# Reading the interface between a minibinder and a flavodoxin domain

The starting design is a helical, 67-residue minibinder that rests mainly through helices 2 and 4 on a flavodoxin domain-containing protein from Bacillaceae.

Target sequence: MKTLILYESKHGTVAHAASILAESLNGEVVAVKLSDDNIPPLAGFDAVILGGSIYFGKIQKTMSRYIVKNRQELLRKKLGLFICGAHPDQKEREKELQQAYPKELMIQAAAADILGYQIHIQELNLLEAIIVKSILGLKEDKDGLDRGKIEAFARKMNK

Starting binder: SNEEKAREAARDAEQNDDPYQRGMVYAIIYAYVLGKREEGIRILREIARKYPEYRDVVERVIRRYRQ

Computed backbone of the complex, before any changes:
Amino acid sequence: MKTLILYESKHGTVAHAASILAESLNGEVVAVKLSDDNIPPLAGFDAVILGGSIYFGKIQKTMSRYIVKNRQELLRKKLGLFICGAHPDQKEREKELQQAYPKELMIQAAAADILGYQIHIQELNLLEAIIVKSILGLKEDKDGLDRGKIEAFARKMNK
Amino acid sequence: SNEEKAREAARDAEQNDDPYQRGMVYAIIYAYVLGKREEGIRILREIARKYPEYRDVVERVIRRYRQ
């Protein structure tokens, strides 16, 4: 199985989750950031994993644009879909996942989950710090990537 | 100063071409940075009406500022 992980990450949380995920996947794994150069064609891959972050219940625009452009081809692949999100309530995190990706991709996906979050306050710009403090009430760094969920996600993709 | 923080945050928000997300940022600037909580909540309620698919998200933010 040859897997492409396509992710969008500003502060490295999604990239870190993708790196850990790649360690648990069988076969060849290529991980590429959507905002970087030269996204490889999907034709060379058996499985595709998409990963992003949620900003006010909405996934990054770069991810949304990629999905619109590549929708039919993605639906032909073995799909994994994940987000990294920090909402304190589990039910709200589940709603964010359901809203993050188009419904038809969510139905097709072999794995879909929230893989945790990382927040390094010193890496946030002013706006991001305001949002984190005012919405989440967070005053210190958090490293809450969920390795158990990452491993379970990989097992579903390896099947 | 709070005014300087508000200007910087507004400048960042203008780089986002999604009107829903920009509106959310402006509401947070009013409610949190400028201390105009009722004005921020009013803006959030308008956003929830205009973007019903995000109503639950917006209502959670409103609850955060009512405490």

Binder helix 2 covers the target's Phe56 loop and a hydrophobic patch of Leu127, Ile130 and Ile135. Helix 4 reaches target His87, Glu92 and Lys95, while binder Asp17 and Asp18 pair with basic target residues.

All structures and changes in binding here come from computation, not experiment. Each mutant is made from, and compared with, the best binder so far, called the reference.

## Mutant 1: p.Asp17Pro, p.Tyr32Leu, p.Arg60Phe

Asp17 pairs with target Lys61 and Arg65, Tyr32 touches target Ile130 and Ser134, and Arg60 bonds to target His87 and Glu92. What if all three become nonpolar?

Result: Predicted affinity is far lower. No reliable binding arrangement emerges, and the edits' effects cannot be separated.

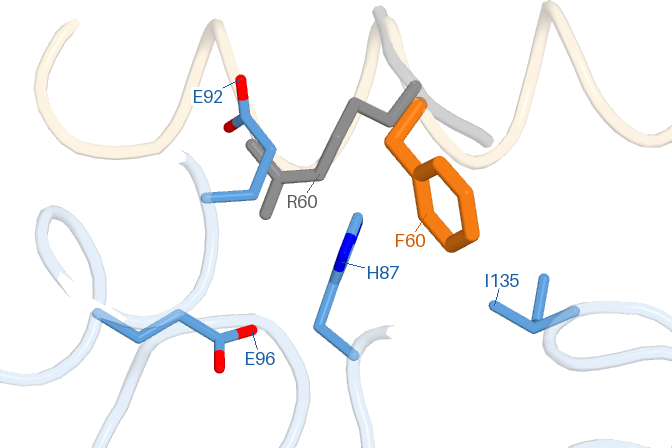
p.Arg60Phe overlaid near target His87 and Glu92, with the old side chain gray, the new one orange and target residues blue. Each close-up shows one of several predicted models, with close polar atoms joined by dashes; the text counts only contacts that most of the models share.

## Mutant 2: p.Val25Ala

Val25, in helix 2, sits against target Phe56 and Leu127. What does a smaller side chain do?

Result: The edit is predicted to boost binding greatly, and this mutant becomes the reference. Ala25 retains only target Leu127, but binder Ile28 gains target Ile130, binder Tyr32 gains target Ile135, and binder Asp12 pairs with target Lys10. Although Asp17 loses its salt bridge to target Lys61, less bulk probably lets the helix settle more snugly.

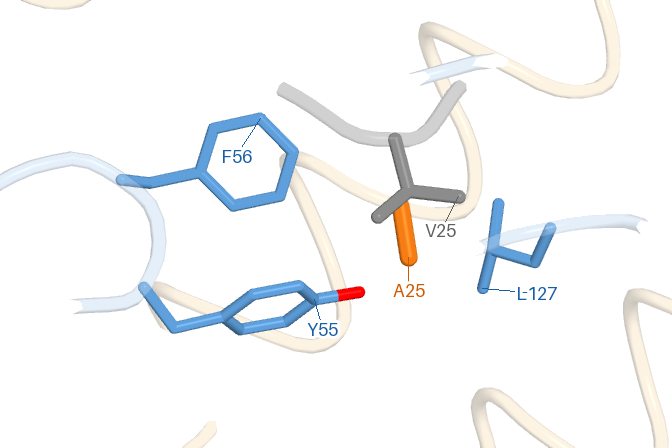
p.Val25Ala beside target Tyr55, Phe56 and Leu127.

## Mutant 3: p.Asp17Pro, p.Gln21Gly

Loop residue Asp17 engages target Lys61 and Arg65, while Gln21 in helix 2 hydrogen-bonds to the target backbone at Tyr55 and Lys58. How do proline and glycine compare?

Result: The modelled interface deteriorates sharply. Neither new residue holds a contact, the binder shifts, and its Asp12 leaves target Lys10 and Asn125. Lost polar anchors may explain this, and glycine may also loosen the helix.

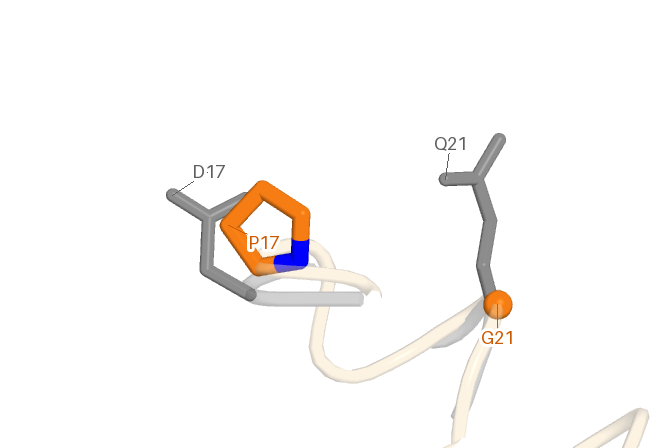
p.Gln21Gly and p.Asp17Pro, with old and new binders superimposed.

## Mutant 4: p.Ala25Arg, p.Tyr54Phe, p.Val57Glu

Ala25 meets target Leu127, Tyr54 lies on target Gly57 and Lys58, and Val57 touches target Phe56. What follows from adding two charges and removing a hydroxyl?

Result: The combination is predicted to be strongly deleterious, leaving the binder's placement uncertain. Burying charges against hydrophobic residues is a plausible cause.

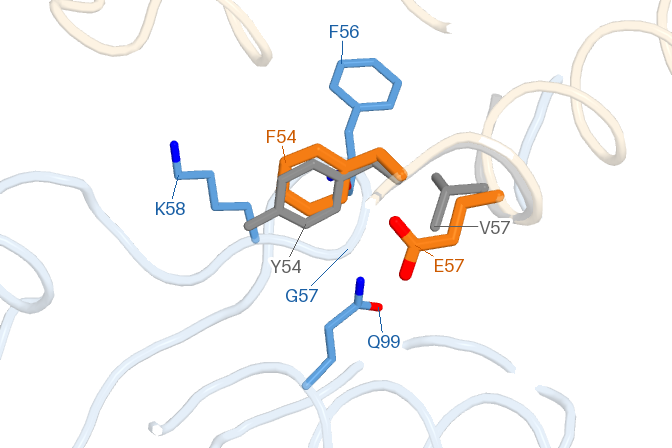
p.Tyr54Phe and p.Val57Glu overlaid near target Phe56, Gly57 and Lys58.

## Mutant 5: p.Arg60Phe

Arg60, in helix 4, forms a salt bridge with target Glu92. What happens when an aromatic ring takes its place?

Result: Predicted affinity is higher, and the edit is carried forward. Phe60 nestles against target His87, Pro88 and Ile135, packing that seems worth more than the old ion pair. Binder Asp56 also pairs with target Lys95, though it approaches the like-charged target Glu92.

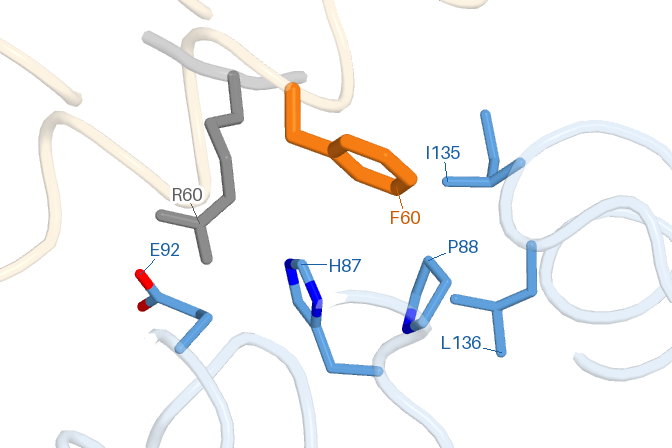
p.Arg60Phe among target His87, Pro88, Glu92 and Ile135.

## Mutant 6: p.Tyr54Leu, p.Phe60Tyr

Loop residue Tyr54 covers target Gly57 and Lys58, and Phe60 contacts target His87, Pro88 and Ile135. What if one loses its ring and the other gains a hydroxyl?

Result: The pair is predicted to diminish binding severely, and no dependable complex forms. Leucine may cover the target loop poorly, or the hydroxyl may lack room or a partner.

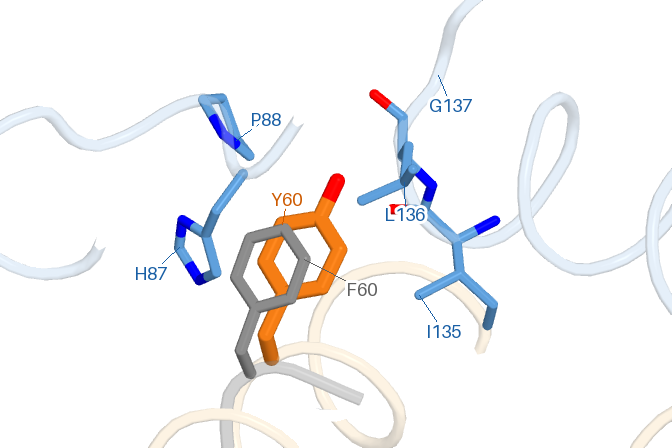
p.Phe60Tyr overlaid near target His87, Pro88 and Ile135.

## Mutant 7: p.Tyr20Leu

Tyr20, in helix 2, leans on target Phe56 and Lys58 and hydrogen-bonds to the former's backbone. How does leucine fare here?

Result: Predicted affinity is much lower, with no convincing placement. Leucine offers neither a flat ring nor a hydroxyl, and either loss could matter.

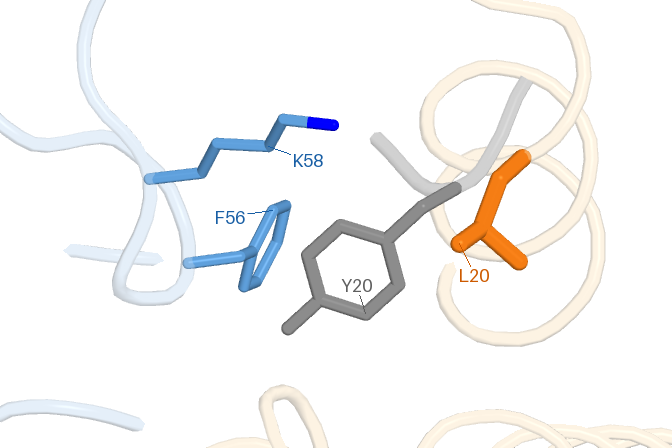
p.Tyr20Leu overlaid beside target Phe56 and Lys58.

## Mutant 8: p.Lys5Arg, p.Asp17Glu, p.Val33Ala

Lys5 rests on target Leu126, Asp17 engages target Lys61 and Arg65, and Val33 grazes target Ile130. What comes of changing sizes while keeping charges?

Result: Together the edits are predicted to be highly deleterious. Without a trustworthy model of the complex, the cause stays unclear.

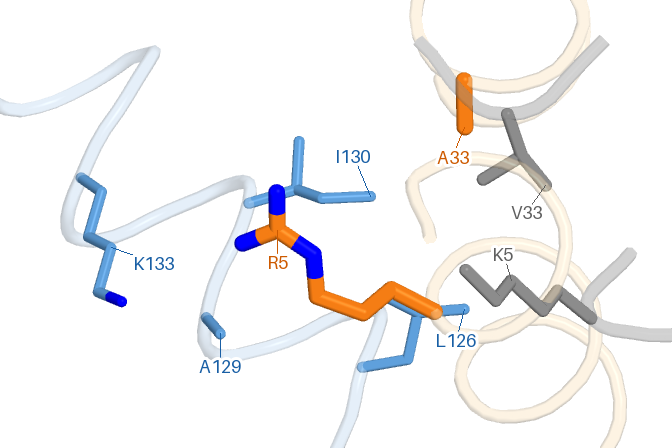
p.Lys5Arg and p.Val33Ala overlaid near target Leu126 and Ile130.

## Mutant 9: p.Ile29Leu

Ile29, in helix 2, only brushes target Leu127. Does moving its branch point matter?

Result: The modelled interface deteriorates greatly. Leu29 makes no lasting contact, the binder moves, and its Asp12 loses target Lys10 and Asn125. The effect may be indirect, through packing within the binder.

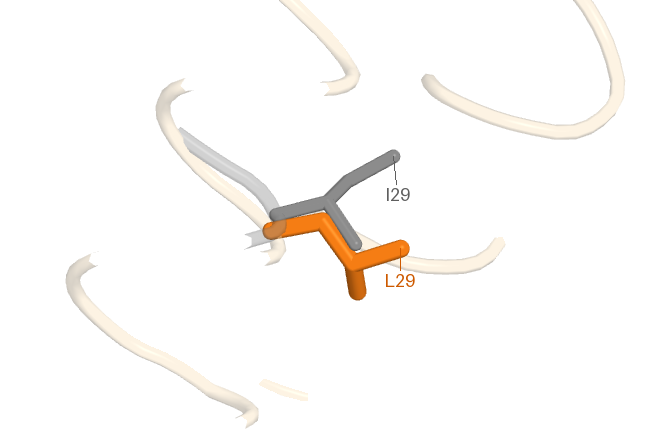
p.Ile29Leu, with old and new binders superimposed.

## Mutant 10: p.Tyr20Ile, p.Tyr65Val

Tyr20 contacts target Phe56 and Lys58, whereas Tyr65 in helix 4 has no regular partner on the target. What do branched aliphatic replacements bring?

Result: They are predicted to diminish binding drastically, and no clear arrangement is found. Mutant 7 suggests that losing Tyr20 could be enough.

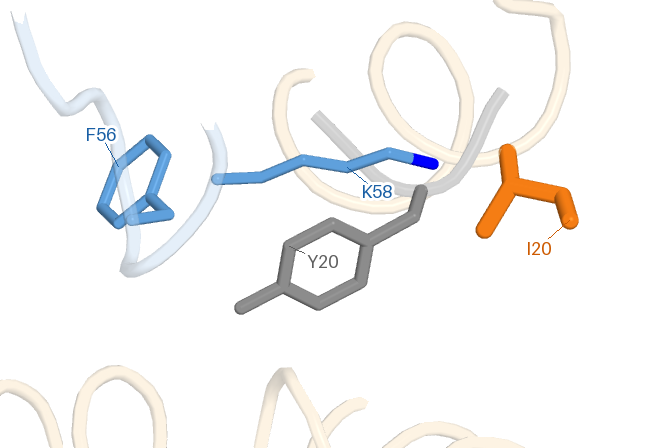
p.Tyr20Ile overlaid beside target Phe56 and Lys58.

## Mutant 11: p.Asp17Ala, p.Met24Arg, p.Phe60Lys

Asp17 pairs with target Arg65, Met24 lies against target Phe56, and Phe60 meets target His87, Pro88 and Ile135. How does a more positive binder behave?

Result: Its predicted affinity is far lower and its position unresolved. The new charges probably suit these largely nonpolar contacts poorly, though no edit is isolated.

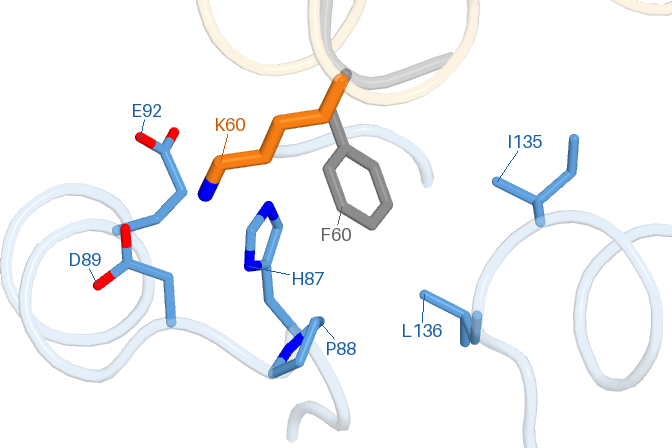
p.Phe60Lys overlaid near target His87, Pro88 and Glu92.

## Mutant 12: p.Ala9Tyr, p.Glu53Asn

Ala9 in helix 1 skims target Leu127, and loop residue Glu53 lightly touches target Gln99. What do a large ring and a neutral amide do here?

Result: The pair is predicted to be very deleterious, with no settled complex. Tyrosine may crowd the target's Leu127 region, but the asparagine could contribute.

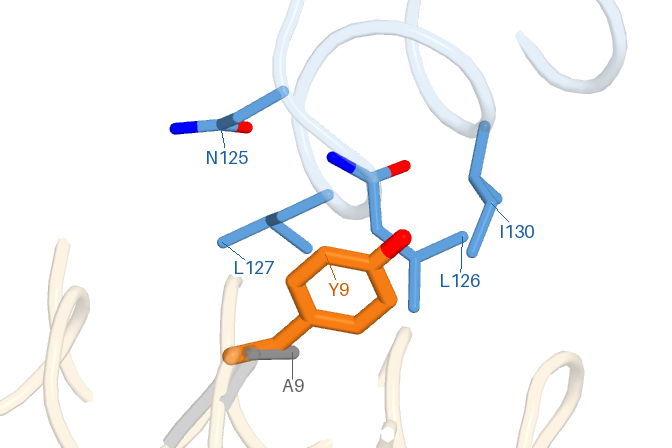
p.Ala9Tyr overlaid near target Asn125, Leu126 and Leu127.

## Mutant 13: p.Asp17Pro, p.Tyr32Ile

Asp17 bonds to target Lys61 and Arg65, while Tyr32 spans target Ile130, Ser134 and Ile135. How do proline and isoleucine perform?

Result: Predicted affinity is lower. Pro17 merely touches target Lys61, and Ile32 reaches only target Ile130, which binder Ile28 loses. New helix 1 contacts with target Leu126 and Leu127 apparently fail to offset the lost bonds and coverage.

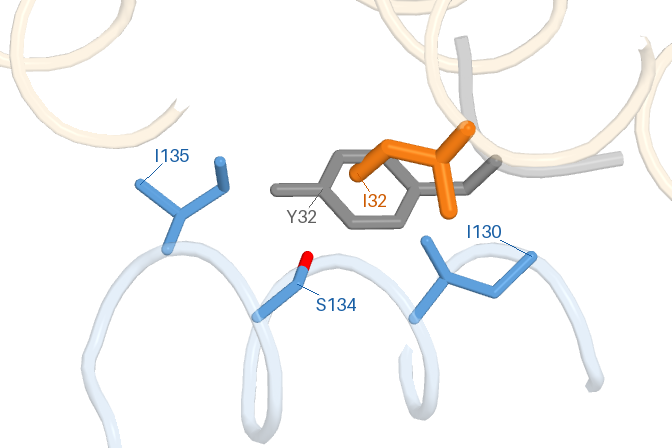
p.Tyr32Ile beside target Ile130, Ser134 and Ile135.

## Mutant 14: p.Val33Asn

Val33, in helix 2, makes glancing contact with target Ile130. What if it turns polar?

Result: The edit is predicted to diminish binding heavily, leaving no reliable placement. So slight a contact hardly explains this; asparagine may disturb the helix or its packing.

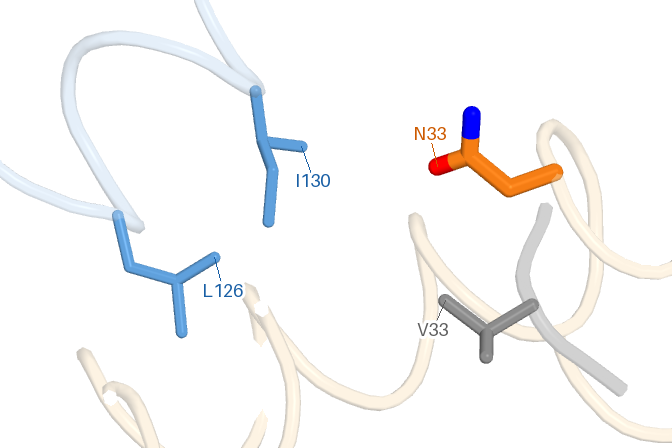
p.Val33Asn overlaid near target Leu126 and Ile130.

## Mutant 15: p.Glu53Thr, p.Val57Ser

Glu53 brushes target Gln99, and Val57 in helix 4 sits on target Phe56. What is the effect of two small hydroxyl-bearing residues?

Result: The modelled interface improves, giving a new reference. Thr53 grazes target Gln99, Ser57 lightly touches target Phe56 and Gly57, and binder Val61 now reaches target Phe56. Reduced bulk may let helix 4 fit better, though neither edit earns the credit alone.

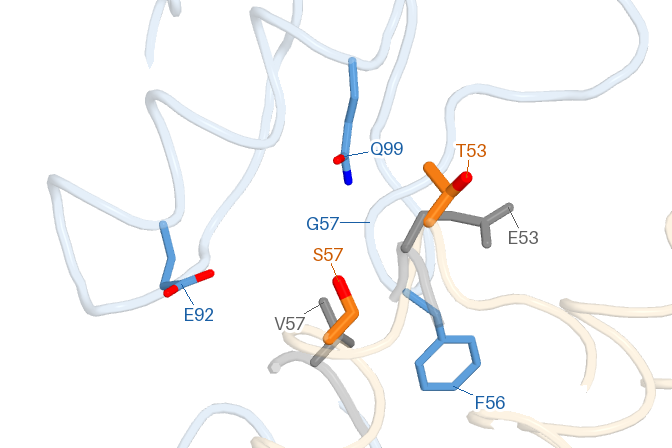
p.Val57Ser and p.Glu53Thr near target Phe56, Gly57 and Gln99.

## Mutant 16: p.Thr53Glu, p.Arg64Lys, p.Tyr65Phe

Thr53 skims target Gln99, Arg64 hydrogen-bonds to the target backbone at Ser134 and Ile135, and Tyr65 just reaches target Ile135. What happens when glutamate returns alongside two conservative helix 4 edits?

Result: The trio is predicted to be beneficial and is kept. Glu53 makes a backbone hydrogen bond to target Gln99, while Lys64 and Phe65 both lie against target Ile135. The gains may outweigh arginine's lost hydrogen bonds, but each edit's share is unknown.

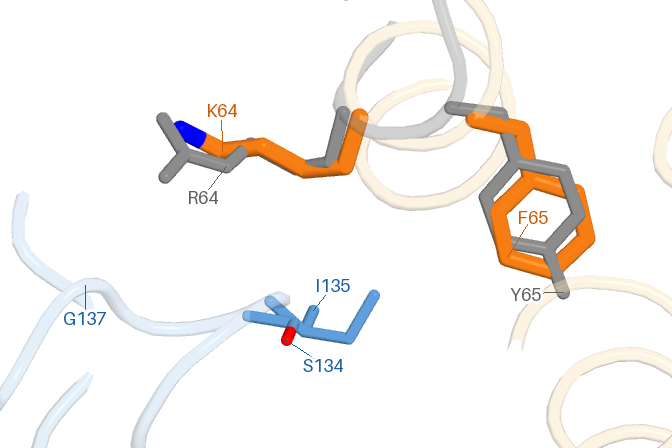
p.Arg64Lys and p.Tyr65Phe beside target Ser134 and Ile135.

## The resulting design

Mutant 16 is the best overall, with far higher predicted affinity than the start. It carries p.Val25Ala, p.Val57Ser, p.Arg60Phe, p.Arg64Lys and p.Tyr65Phe.

Final binder: SNEEKAREAARDAEQNDDPYQRGMAYAIIYAYVLGKREEGIRILREIARKYPEYRDSVEFVIRKFRQ

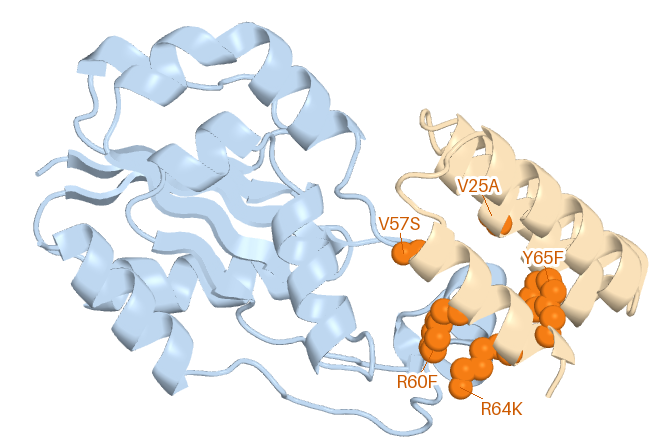
The final complex, with the target pale blue, the binder pale orange and side chains that differ from the start as orange spheres.

## What this target wants

The predictions favor close, mostly nonpolar packing. Binder Tyr20, Met24, Ile28 and Val61 surround target Phe56, while binder Tyr32, Phe60, Val61, Lys64 and Phe65 gather around target Ile135. Single edits support tyrosine at binder position 20, a small alanine at 25 and phenylalanine at 60. Combined edits suggest a broad ring at 32 and a small, uncharged residue at 57.

Around this core, the favored designs pair binder Asp12, Asp17, Asp18 and Asp56 with target Lys10, Arg65, Lys58 and Lys95, respectively, and keep binder Gln21 bonded to the target backbone.

The predictions discourage aliphatic replacements for Tyr20 and, less certainly, new charges at binder positions 24, 25 and 57 or bulk at 9. They also favor keeping binder Ile29 and Val33: a residue with little target contact is not necessarily free to change.